The binder covers a largely nonpolar surface of coenzyme PQQ synthesis protein D (PqqD) from Pseudonocardiaceae, made up of several helices and a neighboring pair of strands joined by a short loop. It is a 63-residue minibinder that faces this surface with three strands, a helix and their loops. Nothing here has been tested in an assay: all structures and all effects on binding are computed predictions.

Target sequence: MPGSGADPMVHPATVGETGDTKDEEPLPRRSVMMAITTAPGVTQRMLANGHLELTCRDTSRHIECEPVAAAMWIALKQHNGDIDRAAEVLSALWETDPEDTRYDLIALAGSLCSLGMAQED

Starting binder sequence: MADRFEFIEVEVDDEDGYLYLTVRDKKTGKIVTLQFPLSSPNVADIIYDENGEIDKKFKRRRQ

Structure prediction before any mutation:
């Protein structure tokens, strides 16, 4: 059970099982956490007034994000849906607190997922 | 967040390859410009018209 790190269990004993692990799938931990992507069938169009229009073809839902939310979404997509990285970039450019920016990005992503415009991978 | 930043304009610059979004930070009074590469697939899908040209409603940025 220990598995790992347990003290002396590995004994001596002999357990010839040594090679049992190359087969398991990798455990994606940090790279897929909070990886947000655009949902299938959604089109995006930046309007000249700075709003971002999102339309889902499958549900016919249509929303417009105000310019600041549009910027947050574009930054998130430029960083492959990695909220932490997008927050670092945006907070540096906007001179805002990175944690506040991160929470705002989480809230935006959650809203878009709830509306069917985005999804977690 | 929208309450903190006020939109001013969006501009495109084909020569340096960026879209520029300018907002006013109402908390500090400063003008902040964000830039996004046009070569990014997500940005490119956003600003081109149905003919594949940058939508002519966008202003061109001047140096």
């Amino acid at each position: 059970m220990p598995g790992s790190g347990a003290d002396p269990m590995v004994h001596p004993a002999t357990v010839g099982e040594t090679g049992d692990t190359k087969d398991e799938e990798p455990l994606p931990r940090r790279s897929v956490m909070m990886a947000i992507t655009t949902a299938p069938g959604v089109t995006q169009r930046m309007l000249a007034n700075g709003h971002l229009e999102l339309t889902c073809r499958d549900t016919s839902r249509h929303i417009e994000c105000e310019p600041v939310a549009a910027a947050m979404w574009i930054a998130l997509k430029q960083h492959n849906g990695d909220i932490d990285r997008a927050a670092e970039v945006l907070s540096a450019l906007w001179e805002t607190d990175p944690e506040d920016t991160r929470y705002d990005l989480i809230a935006l992503a959650g809203s878009l997922c709830s509306l069917g415009m985005a999804q977690e991978d | 967040m929208a309450d903190r930043f006020e939109f001013i304009e969006v501009e495109v610059d084909d020569e340096d390859g960026y879209l520029y979004l300018t907002v006013r930070d109402k908390k500090t009074g400063k003008i902040v410009t964000l830039q996004f590469p046009l070569s990014s697939p997500n940005v490119a899908d956003i600003i081109y018209d149905e003919n594949g040209e940058i939508d002519k409603k966008f202003k061109r940025r001047r140096q």

Each variant is made from, and compared with, the best design so far, called the template. Mutations are always in the binder, and residues of PqqD are marked as the target's.

## Variant 1: Met1

Arginine in place of Met1 is predicted to be unfavorable for binding. The methionine rests against target Val68, Met72, Trp94 and Asp104, a mostly nonpolar patch that may accommodate a charge poorly. The variant cannot be placed reliably, so the arginine's contacts are unknown. The starting design remains the template.

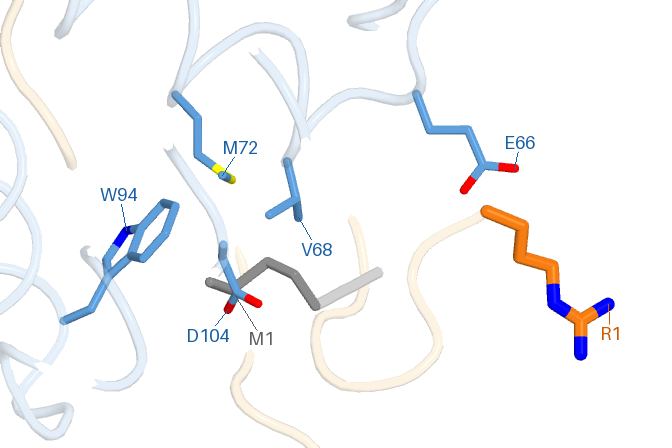
Arginine (orange) in place of Met1 (gray), overlaid on the template's pose, with target Val68, Met72, Trp94 and Asp104 (blue). Here and below, any dashes link polar atoms that lie close in one sampled model; the text counts only contacts that most of the models share.

## Variant 2: Phe36 and Pro37

With tyrosine in place of Phe36 and glutamine in place of Pro37, the modelled interaction keeps about the strength of the template. In the third strand, Phe36 meets target Ala71, Ile74, Ala75 and Gln78, whereas tyrosine retains only Ile74. Position 37 grazes target Gln78 either way. Gains elsewhere, including a hydrogen bond from Arg4 to the backbone of target Glu95, may compensate. Neither mutation is kept.

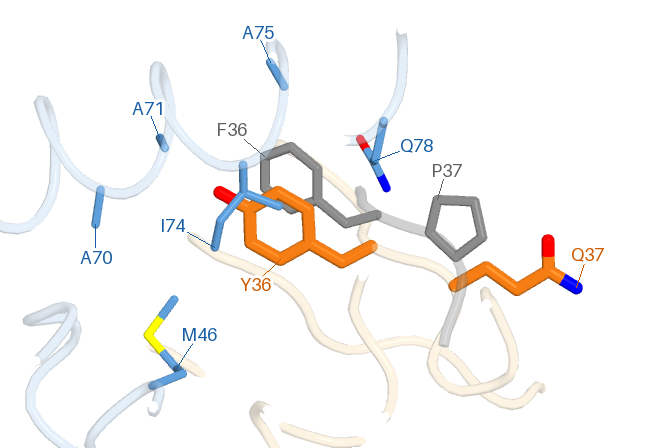
Tyrosine in place of Phe36 and glutamine in place of Pro37, with target Ala71, Ile74, Ala75 and Gln78.

## Variant 3: Phe36 and Phe58

Valine in place of Phe36 and leucine in place of Phe58 produce far tighter predicted binding than the template. Val36 keeps target Ile74 and Gln78, while Leu58, in a loop, keeps target Met46 but gives up Leu47 and Ala48. Meanwhile Val10 reaches target Met46, Leu34 reaches target Ala71, and Arg4 bonds to the backbone of target Glu95. Smaller side chains may let the binder settle better, though neither mutation can be credited alone. This variant becomes the template.

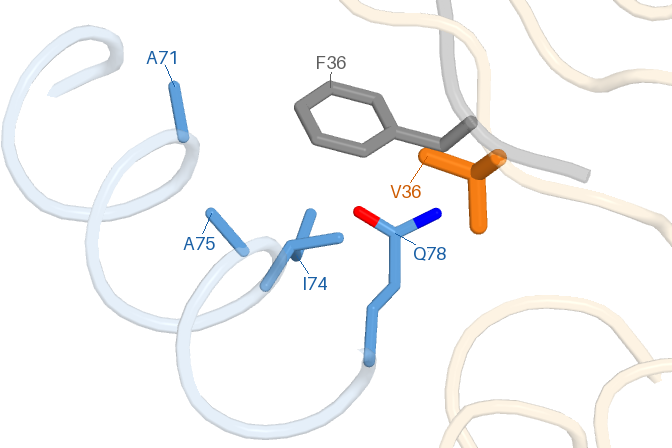
Valine in place of Phe36, with target Ala71, Ile74, Ala75 and Gln78.

## Variant 4: Phe5 and Ile46

Aspartate in place of Phe5, with tyrosine in place of Ile46, is predicted to be strongly unfavorable. Phe5, in the first strand, lies against target Trp94 and Thr96, and Ile46, in the helix, sits among target Gln44, Leu52 and Ile74. No dependable arrangement emerges for the variant. A charge beside the tryptophan or crowding at position 46 could be responsible, and both mutations are dropped.

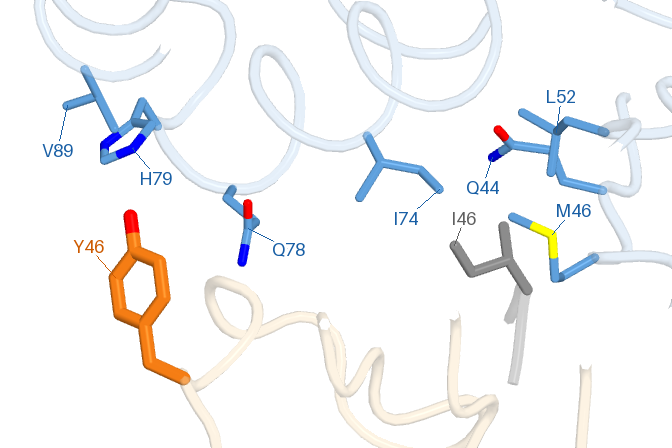
Tyrosine in place of Ile46, overlaid on the template's pose, with target Gln44, Met46, Leu52 and Ile74.

## Variant 5: Met1

The variant with proline in place of Met1 is expected to roughly match the template in strength. Methionine's contacts with target Met72, Trp94 and Thr101 give way to proline resting on target Asp104. The terminus therefore seems not to require methionine's long reach. The template is unchanged.

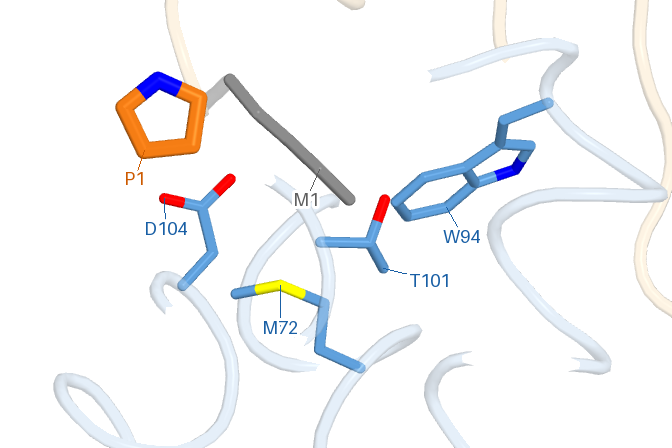
Proline in place of Met1, with target Met72, Trp94, Thr101 and Asp104.

## Variant 6: Phe5 and Val36

Tyrosine in place of Phe5 and phenylalanine in place of Val36 produce far looser computed binding. In the template, Phe5 touches target Trp94 and Thr96, and Val36 touches target Ile74 and Gln78. Both replacements add bulk, but the variant's placement is too uncertain for contacts to explain the loss. Neither is retained.

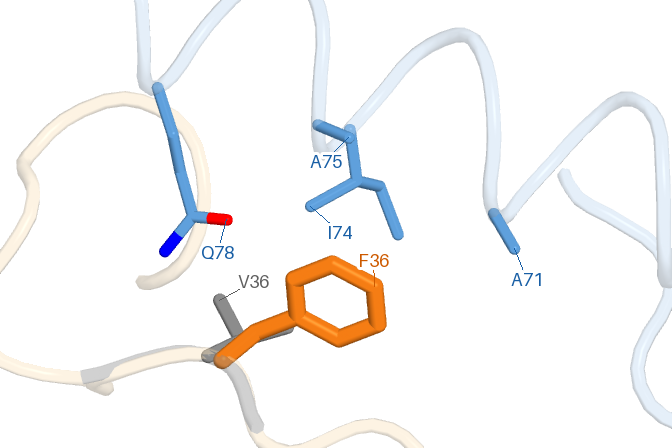
Phenylalanine in place of Val36, with target Ala71, Ile74, Ala75 and Gln78.

## Variant 7: Asp55

Glutamate in place of Asp55 is predicted to be neutral for binding. This loop residue only brushes target Arg45, and the longer side chain adds a glancing contact with target Met46. Preserving the charge at the rim of the interface apparently changes little. Asp55 stays.

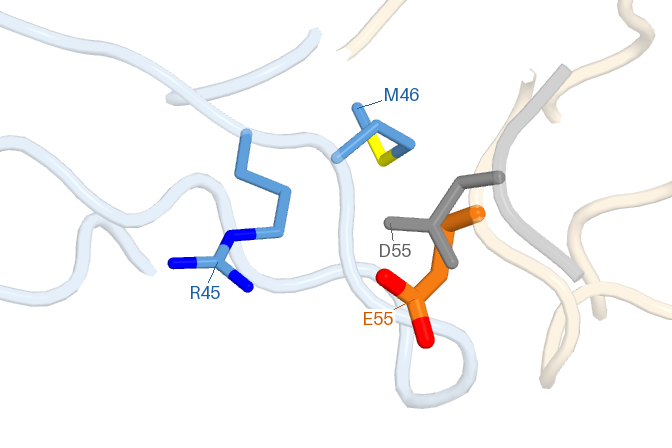
Glutamate in place of Asp55, with target Arg45 and Met46.

## Variant 8: Phe5

With tyrosine in place of Phe5, the modelled interaction loses strength against the template. The ring leaves target Trp94 and Thr96 for target Val68, and Arg4 loses its bond to the backbone of target Glu95. The added hydroxyl seems to suit this site poorly, and Phe5 stays. The loss is smaller than in variant 6, suggesting that Phe36 adds to the penalty there.

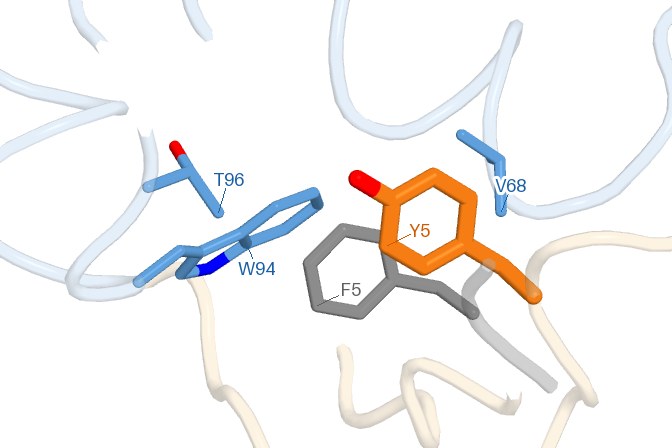
Tyrosine in place of Phe5, with target Val68, Trp94 and Thr96.

## Variant 9: Met1 and Val36

Glutamine in place of Met1 and tyrosine in place of Val36 produce far looser predicted binding. Gln1 gives up target Met72, Trp94 and Thr101 and scarcely reaches target Asp104. Tyr36 keeps valine's partners, adds target Ala75 and bonds to the backbone of target Ala71. Lost nonpolar packing at the terminus or the cost of accommodating tyrosine may outweigh these additions. The template stands.

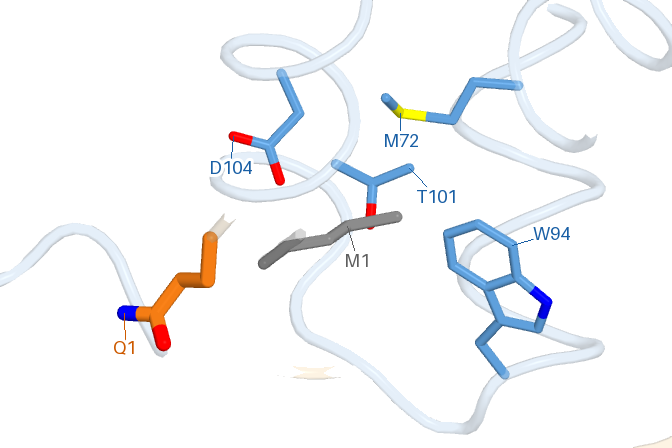
Glutamine in place of Met1, with target Met72, Trp94, Thr101 and Asp104.

## Variant 10: Leu34 and Ile46

Glutamine in place of Leu34, with glutamate in place of Ile46, is computed to be unfavorable. In the third strand, Gln34 gains a hydrogen bond to the backbone of target Ala71 but loses target Ile74. Glu46 forms a salt bridge with target Lys77, while losing target Leu52 and Ile74 and a backbone bond to target Met46. Polar groups must shed water to bind, so the new bonds probably fail to repay the lost packing. Neither mutation is kept.

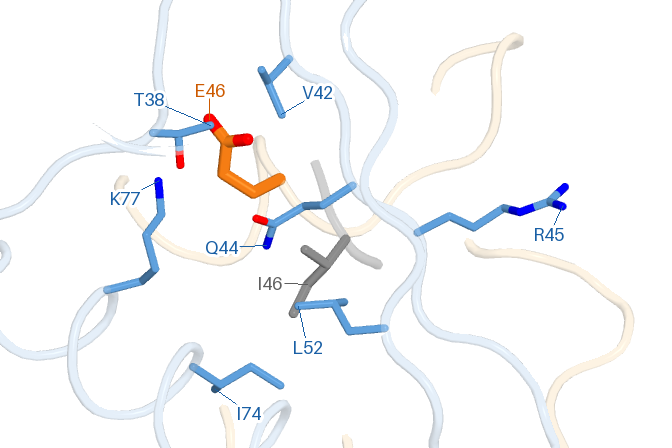
Glutamate in place of Ile46, with target Gln44, Leu52, Ile74 and Lys77.

## Variant 11: Val23

With phenylalanine in place of Val23, the predicted interaction gains strength over the template. From the second strand, valine touches target Trp94, whereas the ring extends over target Pro67, Val68 and Ala71. Asn42 also comes to rest on target Lys77. This single mutation probably helps by covering a stretch of helix whose small nonpolar side chains leave room for a ring. The variant becomes the template.

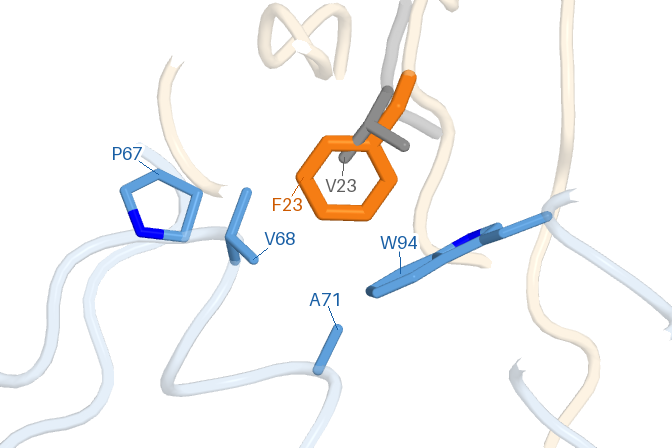
Phenylalanine in place of Val23, with target Pro67, Val68, Ala71 and Trp94.

## Variant 12: Val10 and Asn42

Alanine in place of Val10 and aspartate in place of Asn42 produce roughly equivalent modelled binding. In the first strand, valine's packing against target Met46 and Ala48 dwindles to light contact. In the helix, Asp42 still touches target Lys77 but lacks asparagine's hydrogen bonds to it and to target Asn80. New contacts, from Leu21 to target Met46 and from the Gln35 backbone to target Gln78, may offset this. The template is retained.

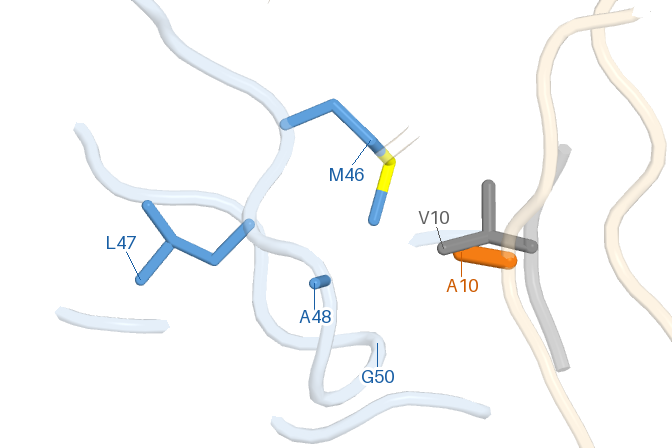
Alanine in place of Val10, with target Met46, Leu47, Ala48 and Gly50.

## Variant 13: Ile46

Serine in place of Ile46 is predicted to be unfavorable for binding. Isoleucine fills the space among target Gln44, Met46, Leu52 and Ile74, and its backbone pairs with that of target Met46. Serine keeps only a faint contact with the methionine and appears too small and polar for this hydrophobic site. Ile46 stays.

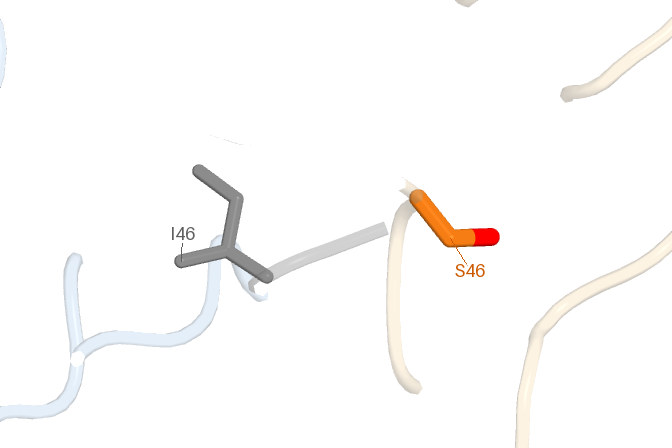
Serine in place of Ile46, with the template binder overlaid on the variant's pose.

## Variant 14: Ser40 and Asn42

With threonine in place of Ser40 and leucine in place of Asn42, the computed interaction is weaker than the template's. Loop position 40 loses its marginal contact with target Gln78. Leu42 lies against target Ile74 and Lys77, but the hydrogen bonds to target Lys77 and Asn80 disappear. Variant 12 loses those bonds without a net penalty, so they are an incomplete explanation. Both mutations are dropped.

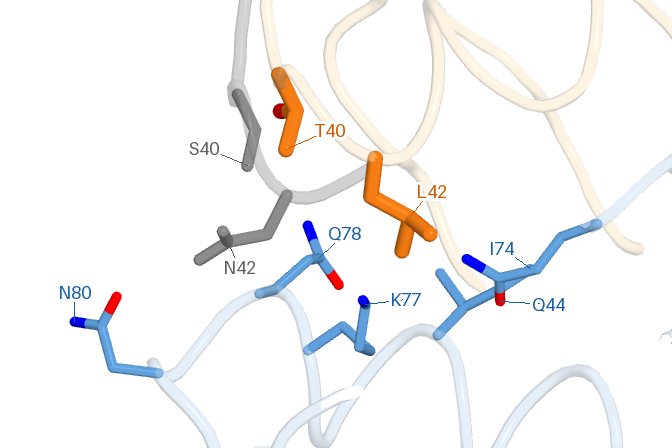
Threonine in place of Ser40 and leucine in place of Asn42, with target Ile74, Lys77, Gln78 and Asn80.

## Variant 15: Asp45 and Glu50

Asparagine in place of Asp45 and arginine in place of Glu50 produce looser predicted binding. Before and after, helix position 45 merely skims target Gln44, and loop position 50 has no lasting partner. The effect may be indirect: the binder becomes less negative, and nearby Ile46 loses target Leu52 and its backbone bond to target Met46. The template stands.

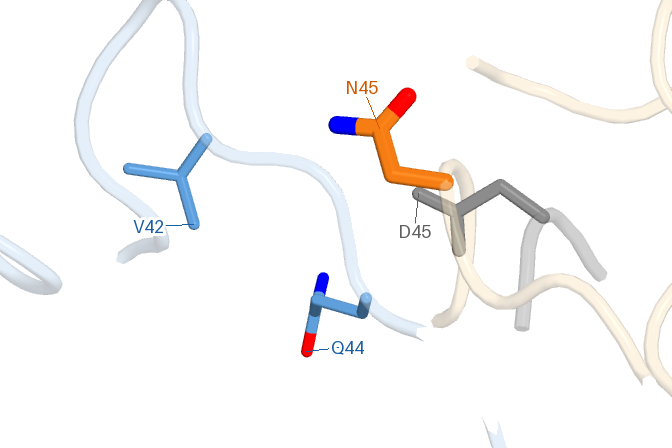
Asparagine in place of Asp45, with target Val42 and Gln44.

## Variant 16: Leu34 and Val43

Arginine in place of Leu34, with alanine in place of Val43, is expected to be unfavorable. Arg34 keeps target Ala71, adds target Ala75 and bonds to target Gln78, but leaves target Leu93. In the helix, Ala43 no longer reaches target Lys77. Either loss of packing could matter, as could a charge on a nonpolar surface. Neither mutation is carried forward.

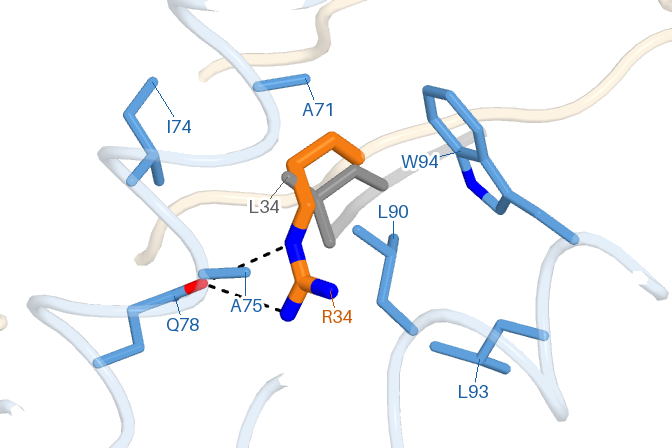
Arginine in place of Leu34, with target Ala71, Ala75, Gln78 and Leu93.

## Variant 17: Val36 and Ser40

With phenylalanine in place of Val36 and asparagine in place of Ser40, the modelled interaction gains strength over the template. Phe36 keeps target Ile74 and trades target Gln78 for Ala75. Asn40 bonds to the backbone of target Gln78, a residue serine hardly reaches, and Pro37 settles against that glutamine too. The mutations' shares cannot be separated, but the contrast with variant 6 suggests that the value of Phe36 depends on the surrounding sequence. This variant becomes the template.

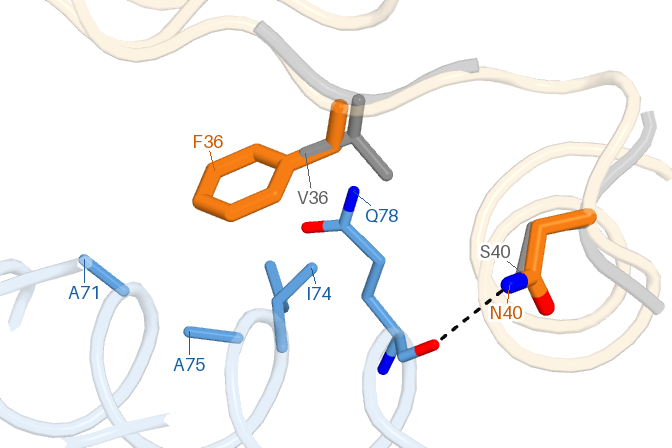
Phenylalanine in place of Val36 and asparagine in place of Ser40, with target Ala71, Ile74, Ala75 and Gln78.

## Variant 18: Phe5 and Val10

Tyrosine in place of Phe5 and alanine in place of Val10 produce looser computed binding. Tyr5 stays on target Trp94 and bonds to its backbone but loses target Thr96, and the bond from Arg4 to target Glu95 again disappears. Ala10 only grazes target Met46 and Ala48, which valine covers. Variants 8 and 12 point to tyrosine as the likelier cause. Neither mutation is kept.

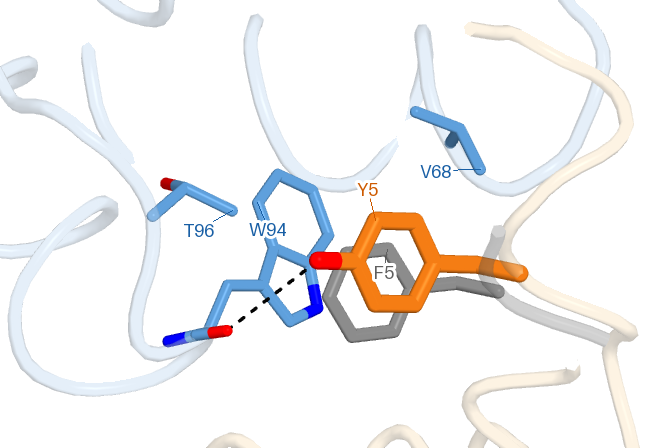
Tyrosine in place of Phe5, with target Val68, Trp94 and Thr96.

## Variant 19: Phe5

Proline in place of Phe5 is predicted to be unfavorable for binding. Proline touches target Val68 and Trp94 but not Thr96, and Met1 loses target Val68, Trp94 and Thr101. Besides removing the aromatic ring, proline constrains the strand's backbone and may redirect the terminus. Phe5 stays.

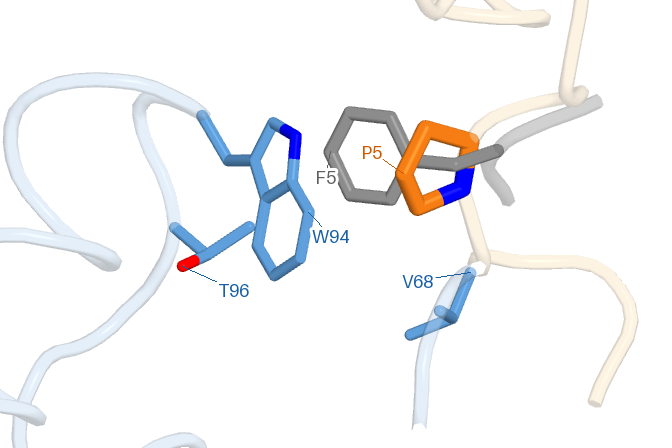
Proline in place of Phe5, with target Val68, Trp94 and Thr96.

## The resulting design

The best design overall is variant 17, which has a confidently modelled interface and is predicted to bind far more tightly than the starting design. It differs from the start by phenylalanine in place of Val23, asparagine in place of Ser40 and leucine in place of Phe58, with position 36 back at phenylalanine.

Final binder sequence: MADRFEFIEVEVDDEDGYLYLTFRDKKTGKIVTLQFPLSNPNVADIIYDENGEIDKKLKRRRQ

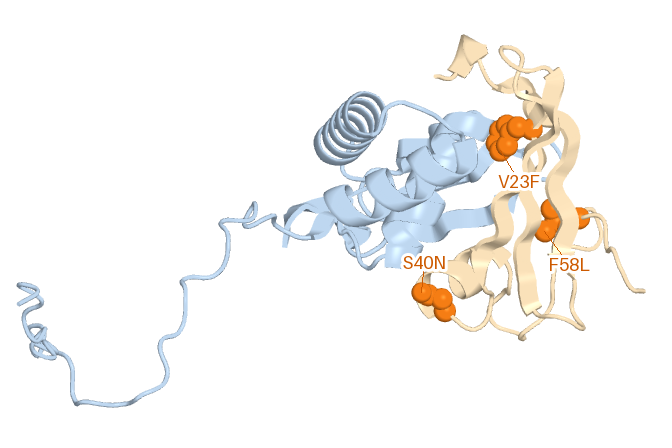
The final complex, with the target in pale blue, the binder in pale orange and side chains that differ from the start as orange spheres.

The predictions favor broad nonpolar coverage of the target's helices. Phenylalanine is preferred at binder position 5, against target Trp94 and Thr96, and at position 23, over target Pro67, Val68 and Ala71. Leucine suits position 34, beside target Leu93. Position 36, on target Ile74, takes valine or phenylalanine depending on context, and position 1 accepts methionine or proline. Toward the target's strands, the favored design has a branched hydrophobic residue, Ile46, between target Met46 and Ile74, with Leu58 over target Met46, Leu47 and Ala48. Polar side chains fit at the edges, where Arg4 bonds to the backbone of target Trp94 and Glu95, and Asn40 and Asn42 bond around target Lys77, Gln78 and Asn80.

The predictions disfavor tyrosine or proline at binder position 5, arginine at position 1 and serine at position 46. Paired mutations also caution, less directly, against polar or charged residues at position 34, glutamate or tyrosine at position 46, and replacing Asp45 and Glu50 together. In general, they favor hydrogen bonds that supplement the nonpolar packing over those gained at its expense.